# Design review: a minibinder against a GreA/GreB C-terminal domain protein

The binder covered a mixed surface on a transcription elongation factor GreA/GreB C-terminal domain-containing protein from a Chloroflexota bacterium. That surface combined a hydrophobic patch, an acidic loop and a proline-glycine turn.

Target sequence: MARRGTSGQPRSHICGGLPVTESKDMVRVGSRVCVNDADGPVEFSIVVPAEADVAEARVSAESPLGRALLGRHVGDEVRYRAPGGVLAVTVVEVHG

Starting binder, 64 residues: SPRARIIKIIKSFKKGRASEALFELMQAMPGMSREEAREFFEELYNQETDPDIKRLIAKILALL

This is the structural model for those sequences.
Amino acid sequence: MARRGTSGQPRSHICGGLPVTESKDMVRVGSRVCVNDADGPVEFSIVVPAEADVAEARVSAESPLGRALLGRHVGDEVRYRAPGGVLAVTVVEVHG
Amino acid sequence: SPRARIIKIIKSFKKGRASEALFELMQAMPGMSREEAREFFEELYNQETDPDIKRLIAKILALL
Repeated sequence: MARRGTSGQPRSHICGGLPVTESKDMVRVGSRVCVNDADGPVEFSIVVPAEADVAEARVSAESPLGRALLGRHVGDEVRYRAPGGVLAVTVVEVHG
Repeated sequence: SPRARIIKIIKSFKKGRASEALFELMQAMPGMSREEAREFFEELYNQETDPDIKRLIAKILALL
């Protein structure tokens, strides 16, 4: 299944089929977000650590990526610390 | 086992299919606690020499 989603179409239905909310929403605990990088889009929910379950796309707000996304908006390029250096994603959709 | 599934996914890695590998690694974790997963992926990261695979592992670690 190499047909992962179309990049470059923010605020559309492409990222996991979520209802489109306009870009005024800020990423917070409880948000479902879609981010994009050179490897393609990834969609997940930001949750409290006790609810984290990566297999169900529930990412802890205290994880490196989760912490970096809190407070961001659609269109932001977000850099985060990872082993080996800094990685980056662009926020393409926020719902909730 | 989750460790065996993770090792198989990494051994099968193809450049250009990083998003598929990422989803497979995410789905291979049931049966590991977050702490167990972090320790295992850190060990794999430190042992790995291929920069594309190291980046894949780093992305998993950033979700934990």

In the starting model, binder M26 and M29 in helix 2 and L63 in helix 4 met the patch around target V54. Binder R55 and K59 faced the acidic loop at target D37 and D39, while binder Y45, A58 and L61 gathered around target P83 in the turn.

All structures and binding outcomes were computational predictions, and none was measured by experiment. Each mutant was made from the template, meaning the best design up to that point. Residues below belong to the binder unless marked as the target's.

## 1. E20D/K59L

E20 in helix 2 had no steady target contact, whereas K59 in helix 4 formed salt bridges with target D37 and D39. The mutant was far inferior by the score. D20 remained unengaged, and L59 only grazed the target. Losing the charge pairs was the likeliest cause, although the two mutations were not separated.

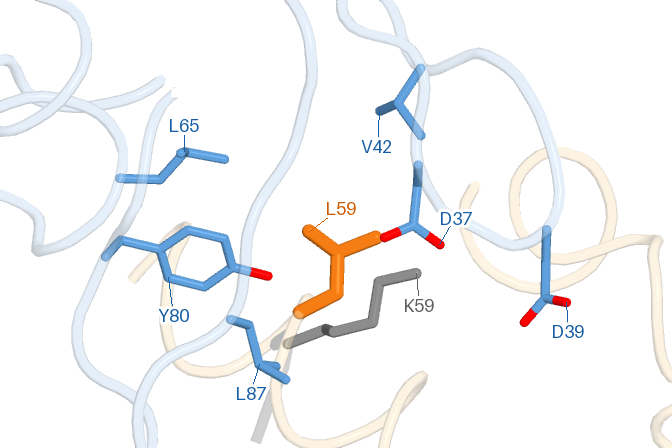
K59L beside target D37, D39, V42 and Y80, with the old side chain gray, the new one orange and target residues blue. In every panel, a dashed line is a polar contact in that particular model; the text follows the consensus of the predictions, so the two can differ.

## 2. K59R/A62Y

Both mutations lay in helix 4, where K59 paired with the acidic loop and A62 rested against target Y80, sharing a backbone hydrogen bond with target L65. The calculation strongly disfavored the pair. The binder could not be placed reliably. Arginine preserved the charge, so tyrosine's bulk was a plausible cause.

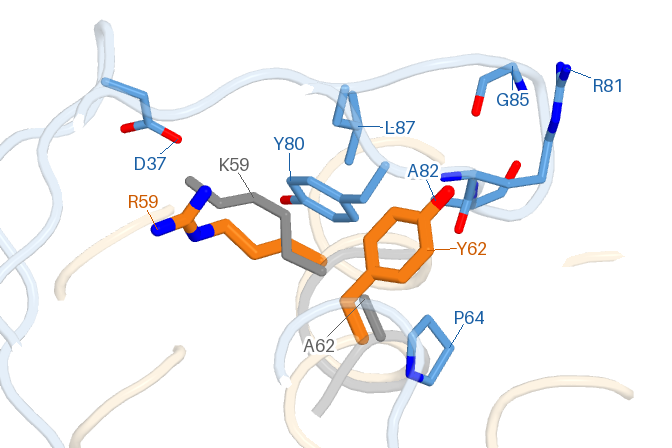
K59R/A62Y laid onto the template's pose, near target D37, P64, Y80 and L87.

## 3. R55P

R55 in helix 4 formed a salt bridge with target D39. Proline here was computed to be highly unfavorable, and no dependable binding geometry emerged. Proline removes both the charge and a backbone hydrogen-bond donor, so helix distortion may have compounded the loss of the bridge.

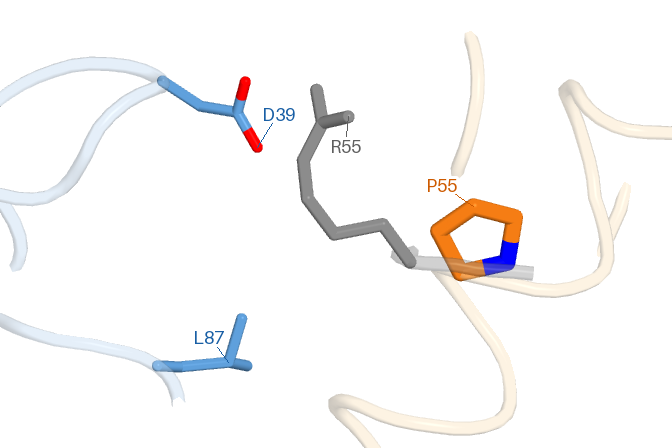
R55P with target D39 and L87.

## 4. A62Y

This mutant changed only A62, the small residue beside target L65 and Y80. It was far inferior to the template by the score, with the binder's placement left uncertain. Tyrosine alone was therefore enough to cause a setback like that of mutant 2, probably by crowding a spot where the two backbones approached closely.

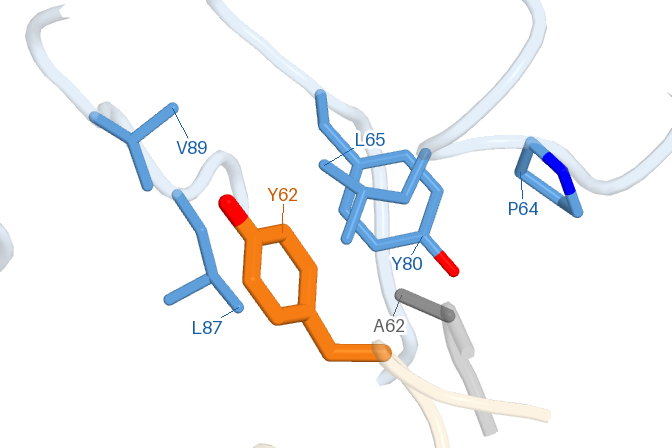
A62Y among target P64, L65, Y80 and L87.

## 5. L63H

L63, near the end of helix 4, lay against target V54 and V59. Histidine was heavily disfavored by the calculation. It touched target V59 and L65 but no longer target V54, and its polar ring was presumably a poor match for these aliphatic neighbors.

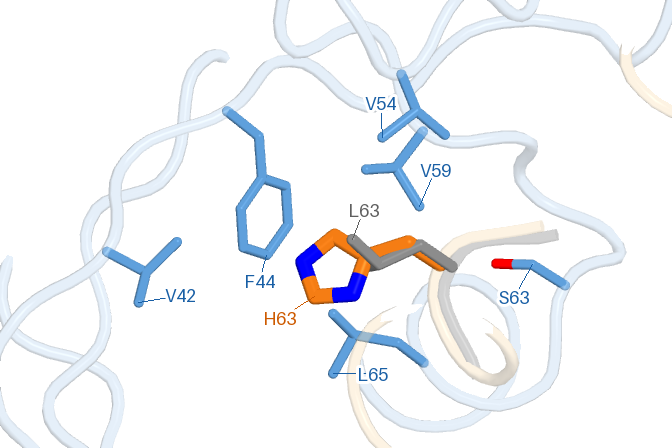
L63H with target F44, V54, V59 and L65.

## 6. Y45W

Y45 in helix 3 leaned on target P83 and hydrogen-bonded to the backbone of target P83 and G84. Tryptophan was computed to be favorable, and Y45W entered the template. W45 gave up the hydrogen bonding but packed against both residues, suggesting that a broad ring over the turn was worth more than the hydroxyl.

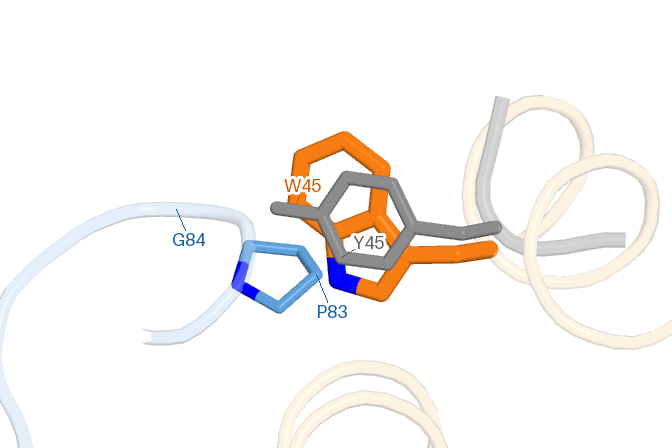
Y45W beside target P83 and G84.

## 7. M26I

In the new template, M26 in helix 2 contacted target V54 and A57. The calculation strongly disfavored isoleucine. I26 kept target V54 but exchanged target A57 for A55. A shorter side chain branched near the backbone probably could not follow methionine's path across the patch.

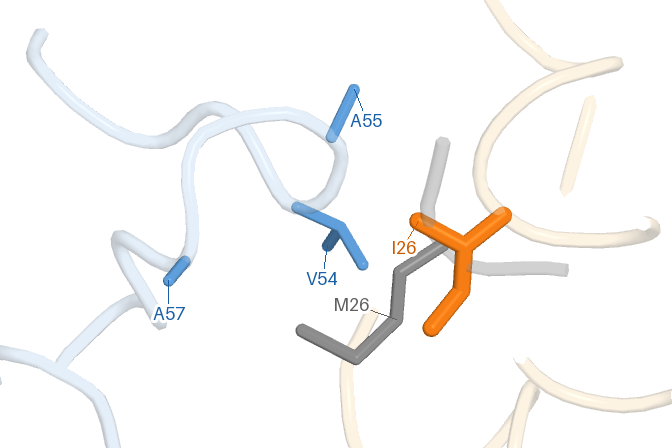
M26I with target V54, A55 and A57.

## 8. F23W

F23 in helix 2 touched target H13. The mutant was about level with the template by the score and was not retained. W23 met the same histidine, so the larger ring apparently added little.

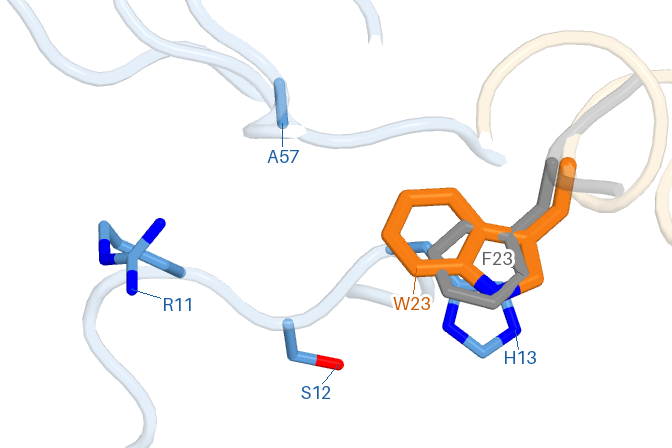
F23W near target R11, S12, H13 and A57.

## 9. R55F/L61I

In helix 4, R55 bridged to target D39 and lay along target L87, while L61 touched target P83. Together the mutations were computed to be very unfavorable. Both nonpolar contacts survived, but the salt bridge did not. That loss offered the simplest explanation, though isoleucine's branching may also have mattered.

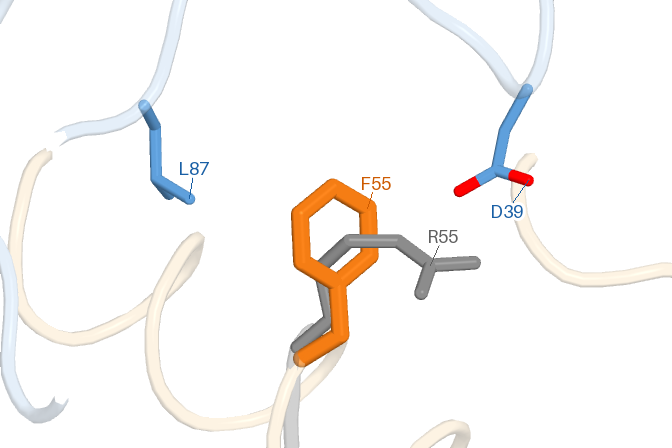
R55F with target D39 and L87.

## 10. M26L

Leucine replaced the methionine that spanned target V54 and A57. This mutant was inferior by the score. L26 reached only target V54, and L63 lost its own contact with that valine. As with isoleucine, hydrophobicity seemed insufficient without methionine's shape.

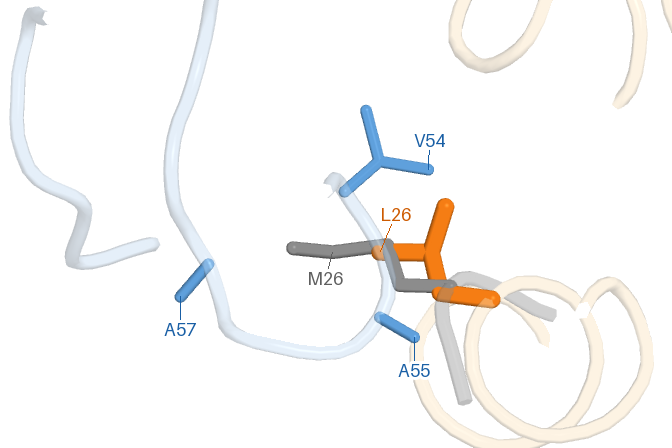
M26L beside target V54, A55 and A57.

## 11. S19N/L22F

In helix 2, S19 hydrogen-bonded to the backbone of target D39 and P41, and L22 contacted target V42. The calculation favored the pair, and both were carried forward. N19 kept the bond to target P41 and packed against target D39 and G40, while F22 stayed on target V42. The larger side chains may have covered this loop and strand more fully, but neither could be credited alone.

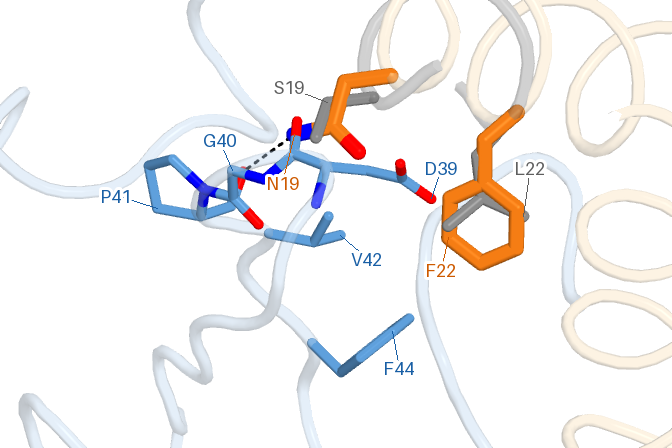
S19N/L22F along target D39, G40, P41, V42 and F44.

## 12. A58V

A58 in helix 4 touched only target P83. Valine was superior by the score and joined the template. V58 contacted target P83, G84, G85 and L87, and K59 also gained target L87. Filling space beside the turn apparently outweighed losses elsewhere, including the contacts of W45 with target P83 and L63 with target V59.

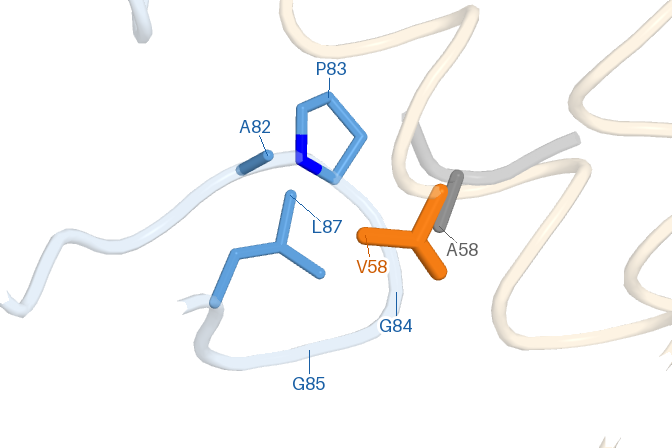
A58V with target P83, G84, G85 and L87.

## 13. R55Y/K59E

R55 and K59 supplied the salt bridges to the acidic loop, with K59 also touching target L87. Replacing both was computed to be strongly unfavorable. The model gave no trustworthy arrangement of the complex, plausibly because two positive charges were gone and glutamate would repel the target's aspartates.

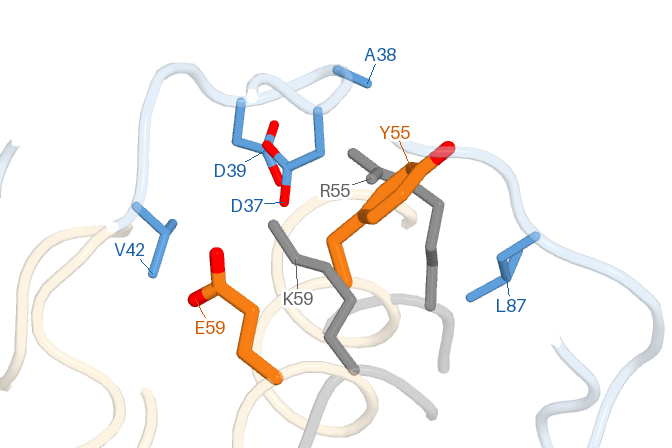
R55Y/K59E near target D37, D39 and L87.

## 14. M26W

M26, still resting on target V54 and A57, became tryptophan. The mutation was disfavored by the calculation. W26 kept both contacts and added target V42, but F22 and L63 lost target F44, and L63 also lost target L65. The rigid ring seemed to gain its place at its neighbors' expense.

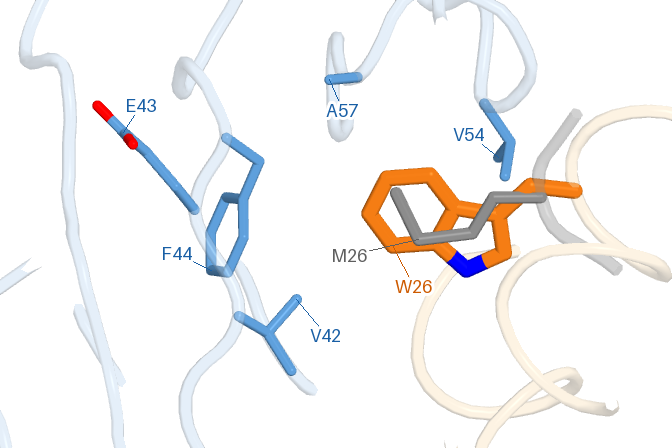
M26W among target V42, F44, V54 and A57.

## 15. A18R/L61V

A18 in helix 2 sat against target D39, and L61 in helix 4 against target P83. By the score, the double mutant was inferior. R18 formed a salt bridge with target D39 and V61 still touched the proline, but V58 lost target P83, and F22 and L63 lost target F44. Looser packing may have outweighed the new charge pair, with the responsible mutation unresolved.

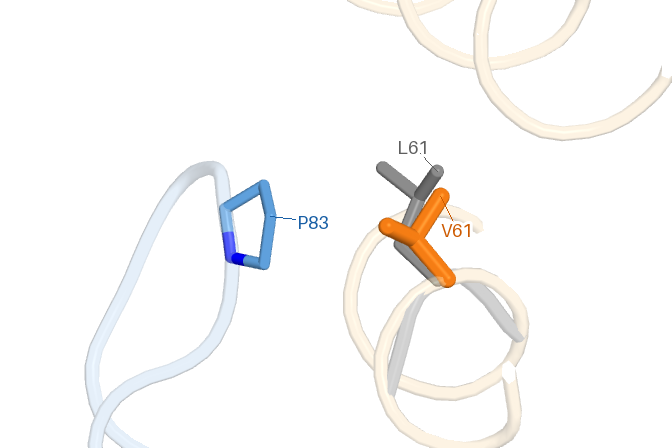
L61V beside target P83.

## 16. F23L/Q27A

In this template's helix 2, F23 contacted target V42 and Q27 only brushed target A55. The calculation was essentially indifferent to the pair, so the template stood. L23 met target I14 and V42, and A27 remained marginal. Neither original side chain appeared essential.

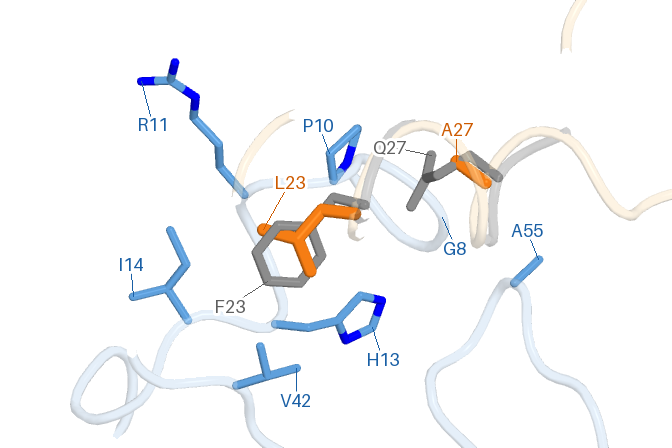
F23L/Q27A with target H13, I14, V42 and A55.

## 17. R55L/L61Y

These mutations replaced the arginine paired with target D39 and the leucine on target P83. The result was far inferior by the score. L55 touched target L87 and had no salt bridge. Y61 stayed on the proline, while V58 lost target G84 and G85. The missing charge was again a likely cause, possibly joined by disturbed packing at the turn.

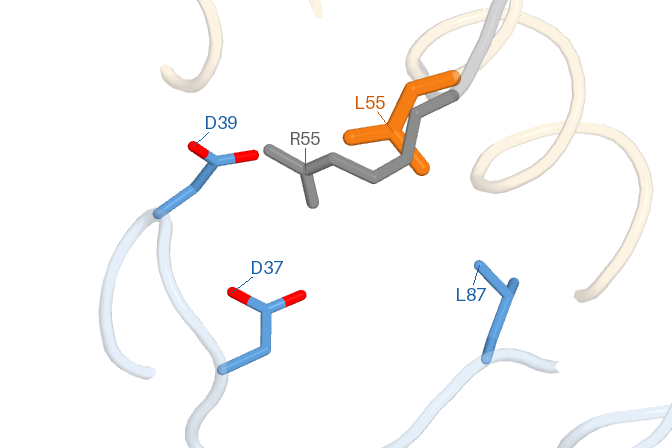
R55L near target D37, D39 and L87.

## 18. A62S

A62 held its backbone hydrogen bond to target L65 and its contact with target Y80. Serine was computed to be roughly neutral and was not adopted. Both interactions persisted, consistent with a site that had room for a hydroxyl but not for tyrosine's ring.

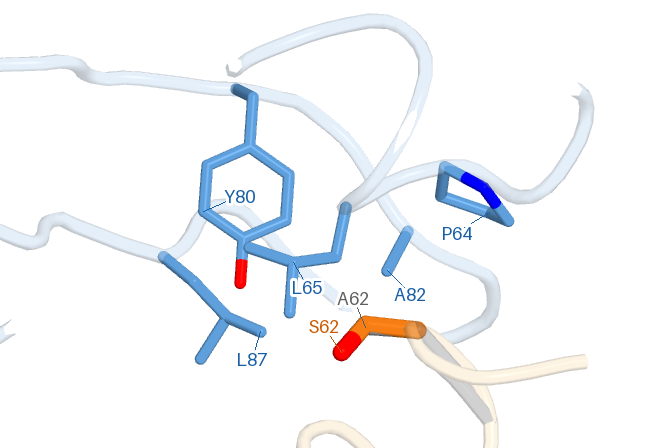
A62S among target P64, L65 and Y80.

## The resulting design

The best design was mutant 12, which carried S19N/L22F/Y45W/A58V. It was far superior to the starting binder by the score, and its interface was predicted with confidence.

Final sequence: SPRARIIKIIKSFKKGRANEAFFELMQAMPGMSREEAREFFEELWNQETDPDIKRLIVKILALL

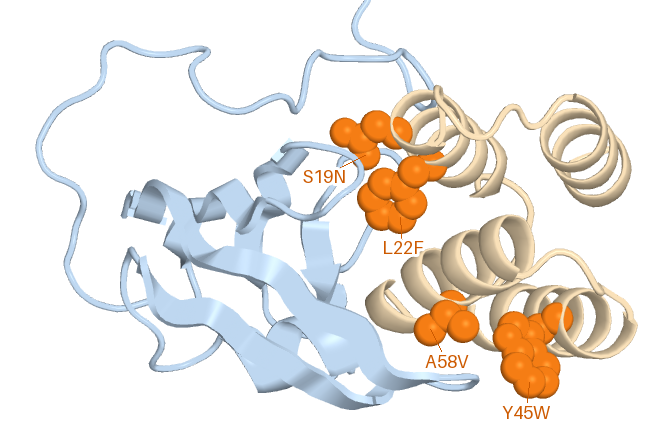
The whole final complex, with the target pale blue, the binder pale orange and the side chains of S19N/L22F/Y45W/A58V as orange spheres.

## What this target wants from a binder

The predictions favored positive side chains at binder positions 55 and 59, facing target D37 and D39. Every mutant that removed either charge fared far worse, although each also involved a second mutation or a proline. At the turn around target P83 and G84, the preference was for fuller nonpolar coverage by W45 and V58, alongside the retained L61. N19 and F22 were favored as a pair, offering hydrogen bonds to the target backbone and an aromatic ring against target V42 and F44.

On the hydrophobic patch, the calculations preferred flexible methionine at position 26 over branched or bulky replacements, and leucine over histidine at 63. Position 62 suited a small residue, alanine or serine, that let its backbone reach target L65, whereas positions 23 and 27 tolerated the changes tried. By these predictions, a design should avoid neutralizing or reversing the charges facing the acidic loop, putting proline in helix 4, or crowding position 62.